# Mutating a helical minibinder against FabG

The target was bacterial FabG, the 3-oxoacyl-[acyl-carrier-protein] reductase of fatty acid synthesis.

Target sequence: MSTLTGKTALVTGGSRGIGRAVALRLAADGARVAVHYGGNKVAADETVGLIEDAGGRAFAVRADFAAADAADRMFEQLVPALDGAGLDILVNNAGIGSTNPVAGVTAAEFDELFTVNVRTPFLVVQRALPLLNDGGRVVQIGSVASTRIAVSTQIAYTMTKAALDAMTPSLANELGRRGITVNTVAPGVIRTDLTAGHTASPEAVAGLSAITALGRLGEPEDVAGAVGFLAGPDAAFVTGQTLDVCGGNWLGPIIPA

Starting minibinder, 82 residues: SDEEFYEFERRFEERWAAFRKEMLIFGFDAQIAAENWDSFSEEQKENFLKEVKDFFKKYREMMKELKKYRKARREFERRKRQ

Structure prediction before any mutation:
């Protein structure tokens, strides 16, 4: 018996990477999954196809998180597709990244980061509230770069993750009487596209593995496993928390044998 | 001498700790660059490619130092067993 049978989940940014792994995991656990995407319909259709090929249920929902009406456009598609069932699981994963030091961040870049990573996710939570079933789950995808590690090249980006993190305990407090839990999963460095193109190297993978307590890079499935736990019945008393899924990459100087 | 090894070990551990921080920064930057490359400005792309080159130089130097440290530690441990 799958632990999420009869549940419906929305995974924002679910077309690839961590979001895809989360969508696949929740579907494997029995949930029907709404896979949100921005502009990459092909990737979203691939994720839906993978779920359906494995015997699960999924559908795609398009919204450009940079647009002022993104949440409205998302829920105009989501609500009819729910067919009166409500929403049990919300995973806030969609976002964009940036690697500029403070002096290099333009006002336009700053505004886009906050719109996509903070404003729109907040409005998605707002629109989801009347649809969330009692006993539901909200899982935010954060980053250890906002809580554990000083990454000087990502200050504007990490500010957006910290803003999203701040919502977790307050929203958990607001929704607790409905049996709804709200938690953050904070990944470390995850092997998604690190090995692709001109940014990939075996040396980077080896170096990151060497400094990580578990001796390897995280995979999207490691994050999806943590989300699966938080979304399921075993996590019913876990709320307002941040769970690092980073293999111990910040714990201290480990010199490999 | 034992004192020479302990001083070498202390210096190596300090350098390893500094390298670890740099490795983490690079890893997060590489992930962001890989996931967002098409939306990066040309300046962002150029800055990241420079970061890649600088990092690999440091990585190669540190891996040579790690190899030296491992050899010295094994020899130190063998001497202590005798």

The site on FabG consisted largely of loops, including Ile96 to Asn100, Ile149 to Gln154, Gly188 to Ile190 and the tail from Pro253 to Ala257, with helical surfaces around Asp193 and from Glu203 to Ile211. Below, residues numbered up to 82 belong to the binder and higher numbers to the target. All structures and outcomes were computed predictions, assessed at the interface rather than measured. Each candidate was compared with its parent, the best design at that point.

## Candidate 1: L24M, A30L, E35F, Y59W

The L24M, A30L, E35F, Y59W variant was scored against the starting design, and its predicted binding was far worse. In the parent, Leu24 lay against target Ile149, Ile211 and Asn249, Glu35 hydrogen-bonded to Thr192, and Tyr59 rested on Glu203 and Gly207. The variant could not be placed reliably, leaving the cause unresolved.

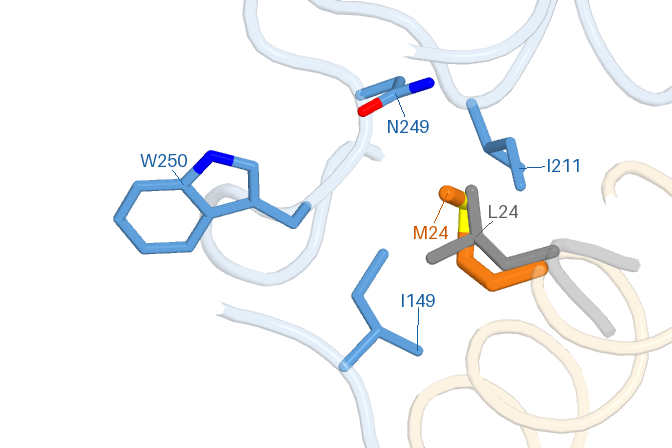
L24M beside target Ile149, Ile211 and Asn249, with the old side chain gray, the new one orange and target residues blue. Each close-up shows one of several predicted models, with close polar atoms joined by dashes; only those that persist from model to model count as bonds in the text.

## Candidate 2: M23T

With M23T, the predicted affinity for the target rose. On the binder's first helix, threonine met the same target residues as methionine had: Gly207, Leu208 and Ile211. Elsewhere, Tyr59 gained contact with Ala206 and Phe28 lost Val151. A compact side chain may have sat more comfortably against this target helix, although the contacts did not establish why. This candidate became the parent.

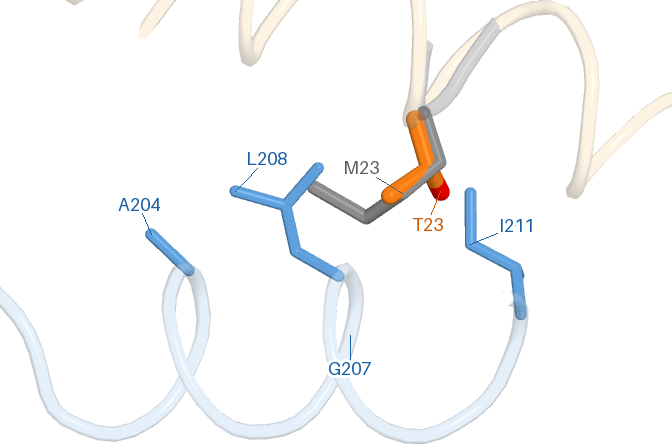
M23T beside target Gly207, Leu208 and Ile211.

## Candidate 3: T23N, I32T

The T23N, I32T variant was dropped, as it was predicted to bind far worse. No dependable complex emerged. Asparagine was probably too polar for target Leu208 and Ile211, or threonine too small to replace Ile32 against Gly97, Ser98, Thr99 and Tyr157, but the effects could not be separated.

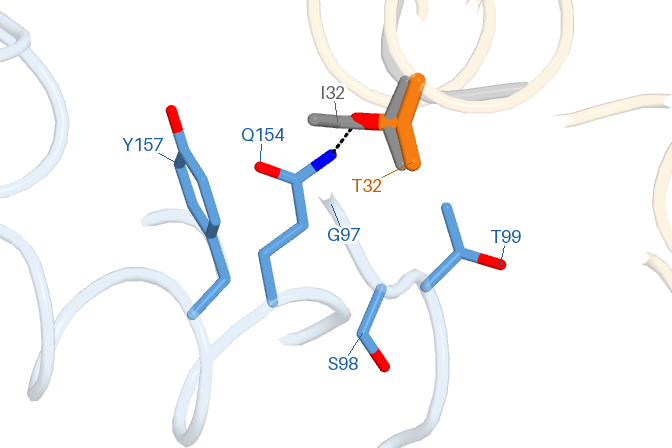
I32T beside target Gly97, Ser98, Thr99 and Tyr157.

## Candidate 4: L24R, I32L

L24R with I32L was strongly unfavorable for modelled binding. The binder's placement became uncertain. Arginine would have brought a charge between the hydrophobic target residues Ile149 and Ile211, a plausible cost, though the altered branching at binder position 32 could also have mattered.

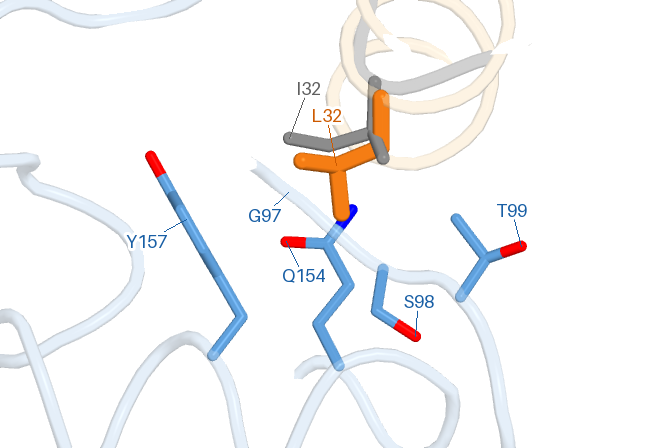
I32L, laid onto the parent's pose, near target Gly97, Thr99 and Tyr157.

## Candidate 5: L24P, F28M, Q44D, R70Q

Against the parent, the computed binding of the L24P, F28M, Q44D, R70Q variant was judged far worse. Without a trustworthy pose, the reasons were conjectural. Proline could have distorted the first helix, and methionine removed the ring that had fitted among target Val144, Ala145, Ile149, Gly188 and Val189. Second-helix contacts with Asn100 and the target's tail were also at stake.

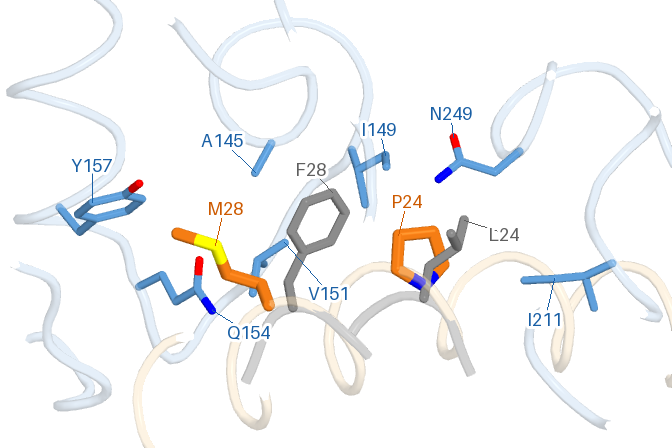
F28M and L24P, laid onto the parent's pose, near target Ala145, Ile149 and Ile211.

## Candidate 6: A30L, I32M

With A30L and I32M, expected affinity stayed about where it was. Ala30 had only grazed target Thr199, whereas leucine settled against Leu194 and Thr199. Met32 kept the isoleucine's partners and added Gln154. The extra contact brought no clear advantage, and the parent was retained.

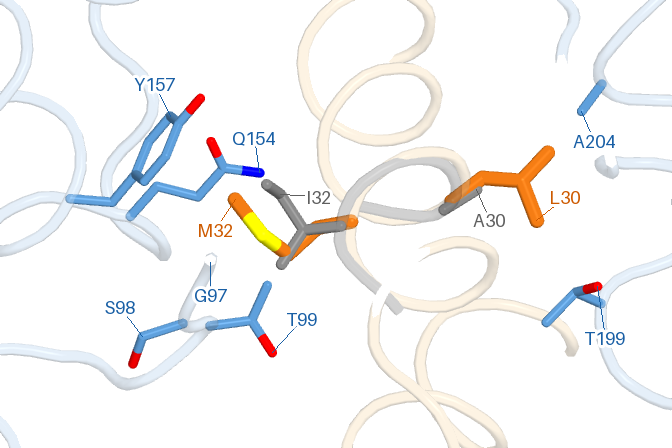
I32M and A30L near target Thr99, Gln154, Tyr157 and Thr199.

## Candidate 7: F12N, L24N, Q31I, R70K

The F12N, L24N, Q31I, R70K variant was discarded for far worse predicted binding. Its bound arrangement was unresolved. Asparagines replaced hydrophobic residues facing target Ile255, Ile149 and Ile211, and an isoleucine side chain could not reproduce Gln31's hydrogen bond to the Ile190 backbone. Any of these might have contributed.

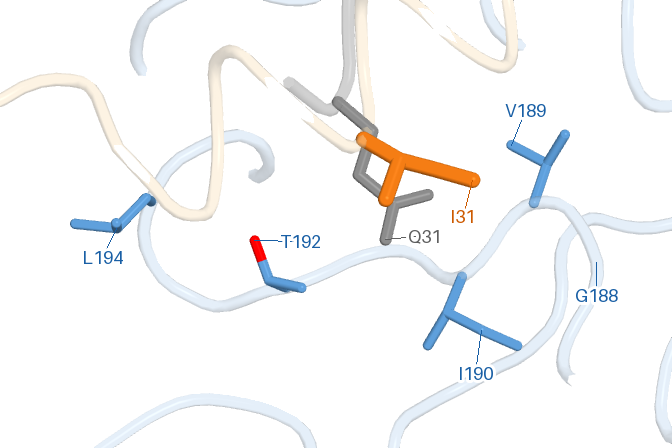
Q31I beside target Gly188, Val189 and Ile190.

## Candidate 8: G27S, F40M, F56V, Y59R

Together, G27S, F40M, F56V and Y59R were highly unfavorable for predicted binding. No convincing pose was found. The parent's rings had covered target Thr99 from position 40, Ser201 and Glu203 from 56, and Glu203, Ala206 and Gly207 from 59. Losing them may have loosened the fit, while serine may have crowded Val189 and Leu208.

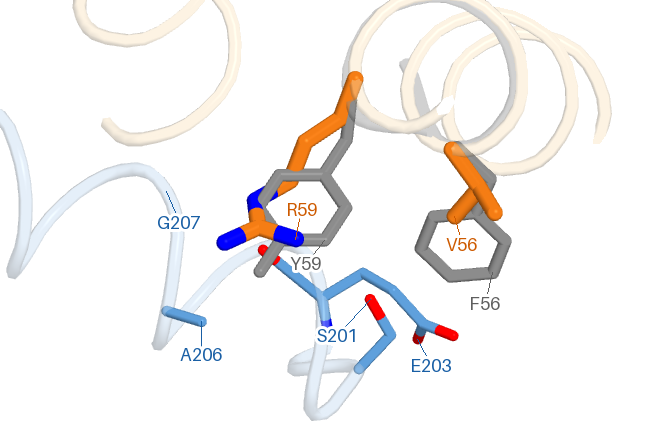
Y59R and F56V near target Ser201, Glu203, Ala206 and Gly207.

## Candidate 9: E13R, F26D, F40L, F55L

The E13R, F26D, F40L, F55L variant was compared with the parent, and its modelled binding was far worse. Glu13 had touched target Ile255, Phe40 had met Thr99, and both Phe26 and Phe55 had lain against Ala204. A carboxylate in that nonpolar cluster seemed a likely liability, but the new complex was too uncertain to interpret.

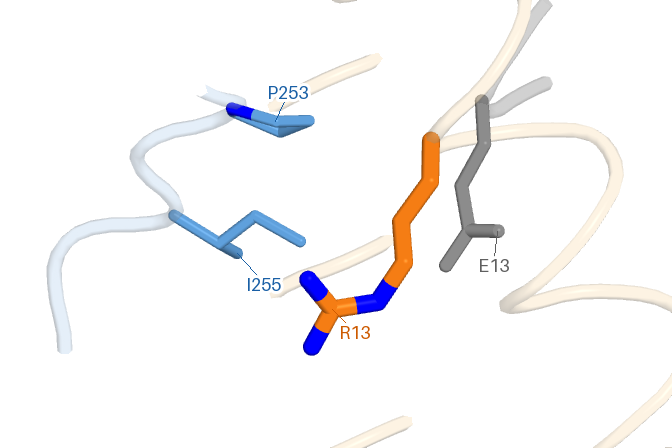
E13R near target Pro253 and Ile255.

## Candidate 10: I25A

With I25A, predicted affinity was essentially unchanged. Alanine still reached target Val151, suggesting that this first-helix position needed little bulk. New contacts elsewhere, including Trp16 with Ile211, yielded no net benefit, and the mutation was not carried forward.

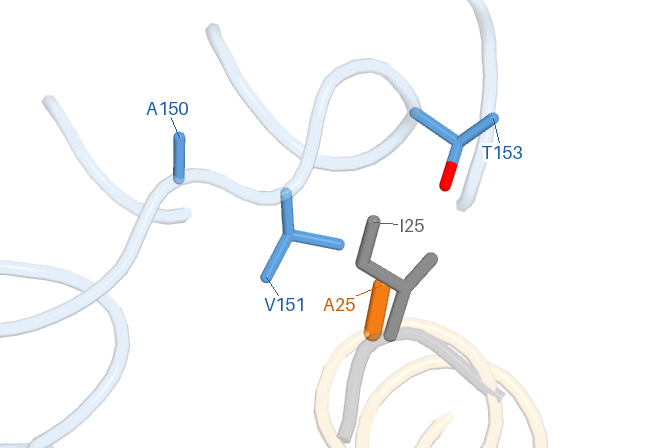
I25A beside target Ala150, Val151 and Thr153.

## Candidate 11: R20A, E22D, A34S, Y59F

The R20A, E22D, A34S, Y59F variant was a keeper, predicted to bind better. Ala20 gave up the arginine's hydrogen bonds to the target backbone at Ile211, Asn249 and Leu251 but stayed against Ile211. Ser34 turned a marginal contact into hydrogen bonds with Thr192 and the Asp193 backbone. Phe59 kept the tyrosine's partners, and position 22 had no persistent target contact in either form. The serine hydroxyl plausibly helped, but no mutation was isolated. All four entered the new parent.

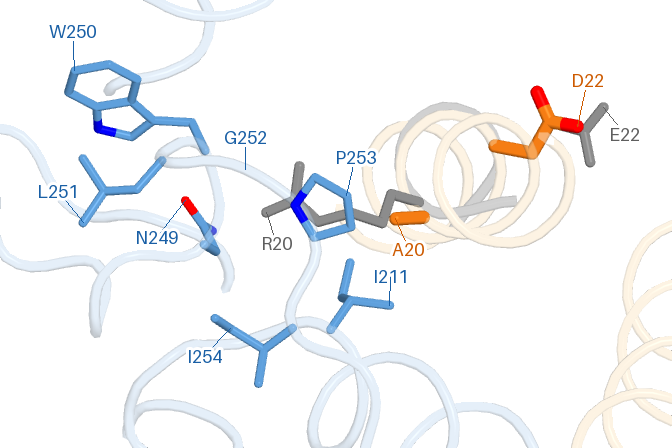
R20A and E22D, shown with target Ile211, Asn249, Leu251 and Pro253.

## Candidate 12: F40N

F40N was unfavorable for computed binding. Phe40, in the loop between the binder's helices, had leaned on target Thr99, while asparagine made no lasting contact. Ser34 also lost its bond to the Asp193 backbone. The large ring apparently supplied the reach needed here, and it was kept.

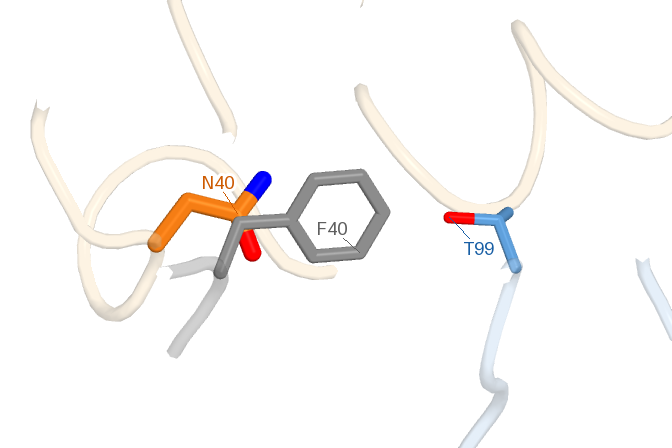
F40N, shown with target Thr99.

## Candidate 13: N36M, F40L

Scored against the parent, the N36M, F40L variant had far worse predicted binding. Met36 only brushed the target loop where asparagine had hydrogen-bonded to the Gly97 backbone. Leu40 lost Thr99, suggesting that hydrophobicity alone could not preserve that contact. Both mutations probably loosened the hold on the same loop.

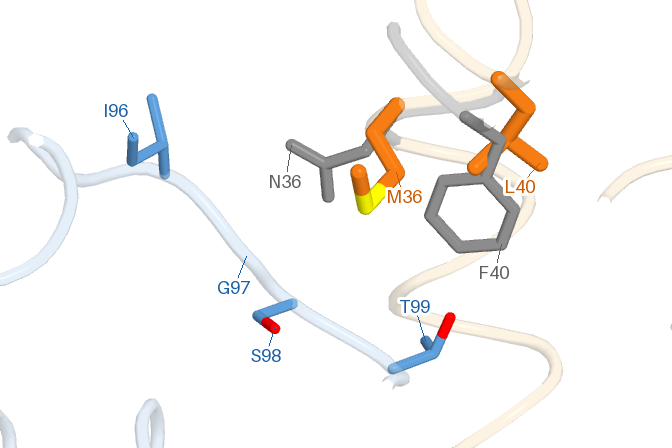
N36M and F40L, shown with target Gly97, Ser98 and Thr99.

## Candidate 14: T23V, I25L, D29G, L49H

With T23V, I25L, D29G and L49H, modelled affinity fell sharply. Val23 kept the threonine's partners and Leu25 met target Val151, but Gly29 lost the aspartate's hydrogen bonds to Thr153 and Gln154. His49 gave up a faint contact with His198. Glycine may also have destabilized the first helix, although the combination left the cause open.

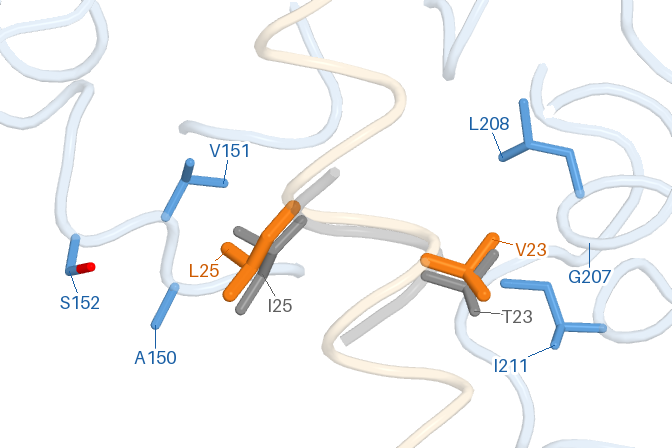
T23V and I25L near target Val151, Gly207, Leu208 and Ile211.

## Candidate 15: E35R, F56K

The E35R, F56K variant was kept, with better predicted binding. Glu35 had rested on target Thr192, whereas arginine lay against Asp193 and formed a salt bridge with it. On the second helix, Lys56 lost the phenylalanine's contact with Ser201 but remained against Glu203, without a salt bridge. Positive charge likely suited these acidic surroundings, though neither mutation was tested alone. Both passed into the new parent.

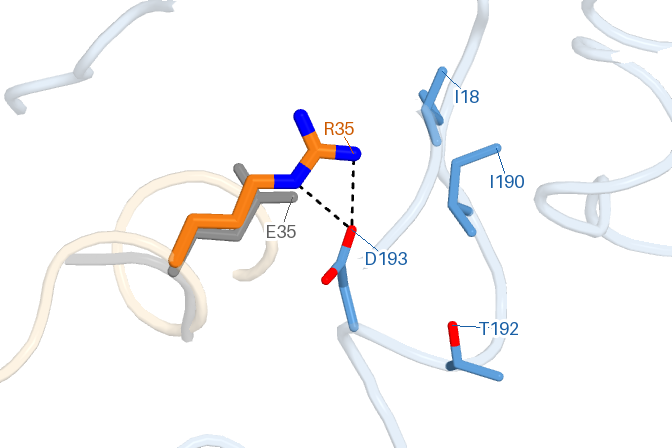
E35R near target Ile190, Thr192 and Asp193.

## Candidate 16: E13I, I32M, R35E, F59Y

The combination of E13I, I32M, R35E and F59Y was unfavorable for predicted binding. Ile13 and Tyr59 kept their predecessors' partners, and Met32 again added target Gln154. Glu35 returned to Thr192, giving up the Asp193 salt bridge. That loss was the most suggestive explanation, although Gln31's bond to the Gly188 backbone also disappeared. The parent stayed.

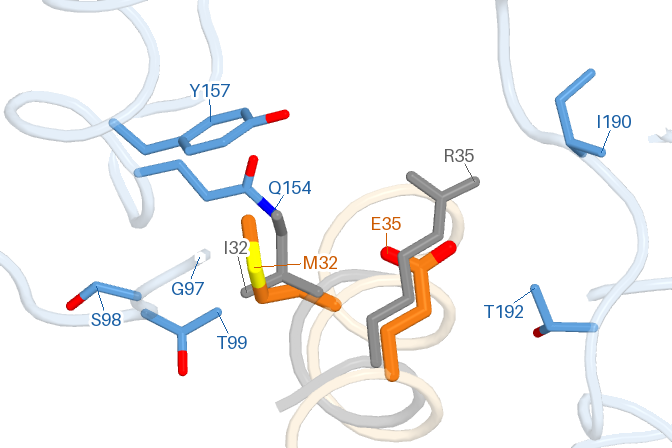
I32M and R35E near target Thr99, Gln154, Tyr157 and Thr192.

## Candidate 17: D29S

The D29S variant was assessed against the parent, and its computed binding was judged equivalent. Serine merely skimmed target Gln154, losing the aspartate's hydrogen bonds to Thr153 and Gln154 and its contact with Thr99. Those interactions were perhaps dispensable, or offset by new bonds from Gln44 and Arg70 to the backbones of Thr99 and Pro256. Asp29 was retained.

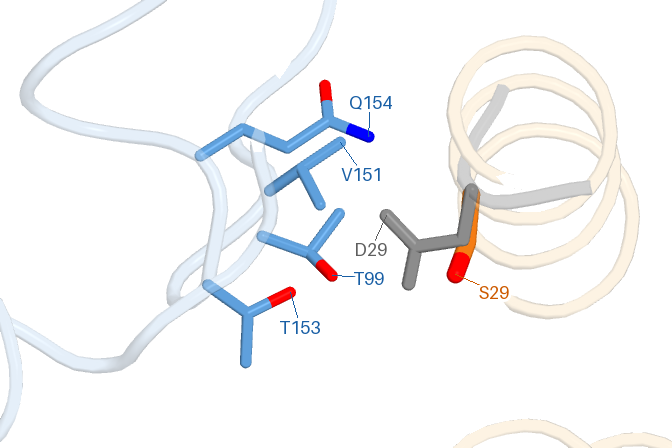
D29S near target Thr99, Thr153 and Gln154.

## Candidate 18: A30L, W37F, F48Y, R73S

With A30L, W37F, F48Y and R73S, expected affinity fell. Leu30 settled on target Leu194, Phe37 added His198, and Tyr48 hydrogen-bonded to the Thr199 backbone, while Ser73 lost a glancing contact with Ala257. Elsewhere, Phe26 left Ser201, Gln31 lost its Gly188 bond, and Arg35 no longer packed against Asp193. The local gains may have come at the expense of the neighboring fit, and none was adopted.

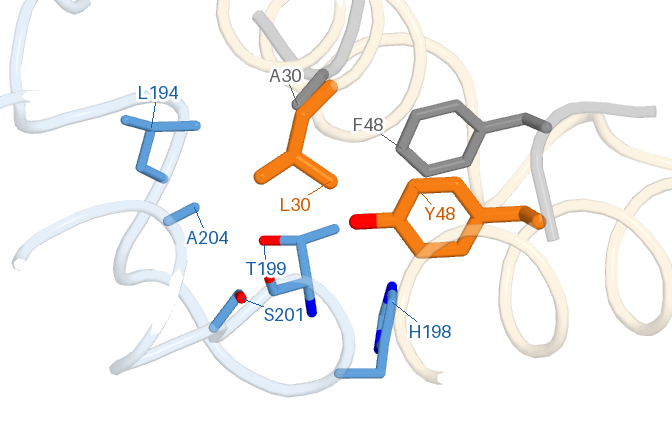
A30L and F48Y near target Leu194, His198 and Thr199.

## The resulting design

Candidate 15 was the best overall, with far better predicted binding than the start. It carried R20A, E22D, M23T, A34S, E35R, F56K and Y59F.

Final sequence: SDEEFYEFERRFEERWAAFAKDTLIFGFDAQIASRNWDSFSEEQKENFLKEVKDFKKKFREMMKELKKYRKARREFERRKRQ

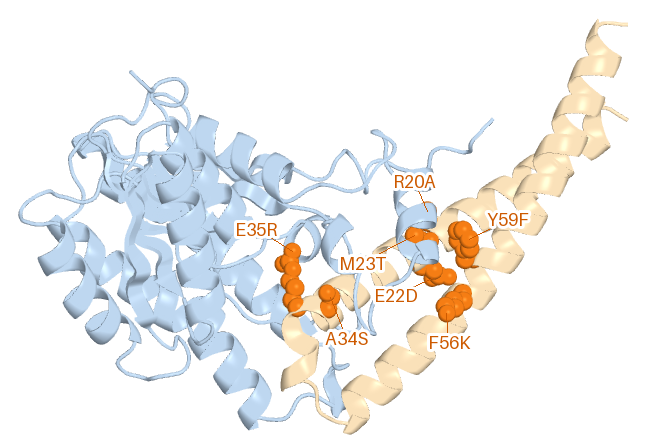
The final complex, with the target pale blue, the binder pale orange and side chains that differ from the start as orange spheres.

## What FabG wanted from a binder

The predictions favored a long first helix with a largely hydrophobic face: Trp16 along the target's tail, Leu24 between Ile149 and Ile211, Phe28 against Val144, Ala145 and Val189, and Ile32 against Thr99 and Tyr157. Compact threonine was preferred to methionine at binder position 23, and phenylalanine to asparagine at 40, each shown by a single mutation. On the second helix, an aromatic ring at 59 covered target Ala206 and Gly207.

The favored polar residues were Gln31 and Asn36, whose amides bonded to target backbone, a small hydroxyl at 34, and positive side chains at 35 and 56 facing target Asp193 and Glu203. Support for these came from contacts and combined mutations. Positions 25 and 29 tolerated alanine and serine, respectively.

The predictions argued against removing Phe40 and, less directly, against losing Asn36 or restoring an acid at 35. Every candidate that replaced Leu24 fared far worse, though always alongside other mutations. Extra contact alone was not enough, as leucine at 30 and methionine at 32 touched more of the target without improving predicted binding.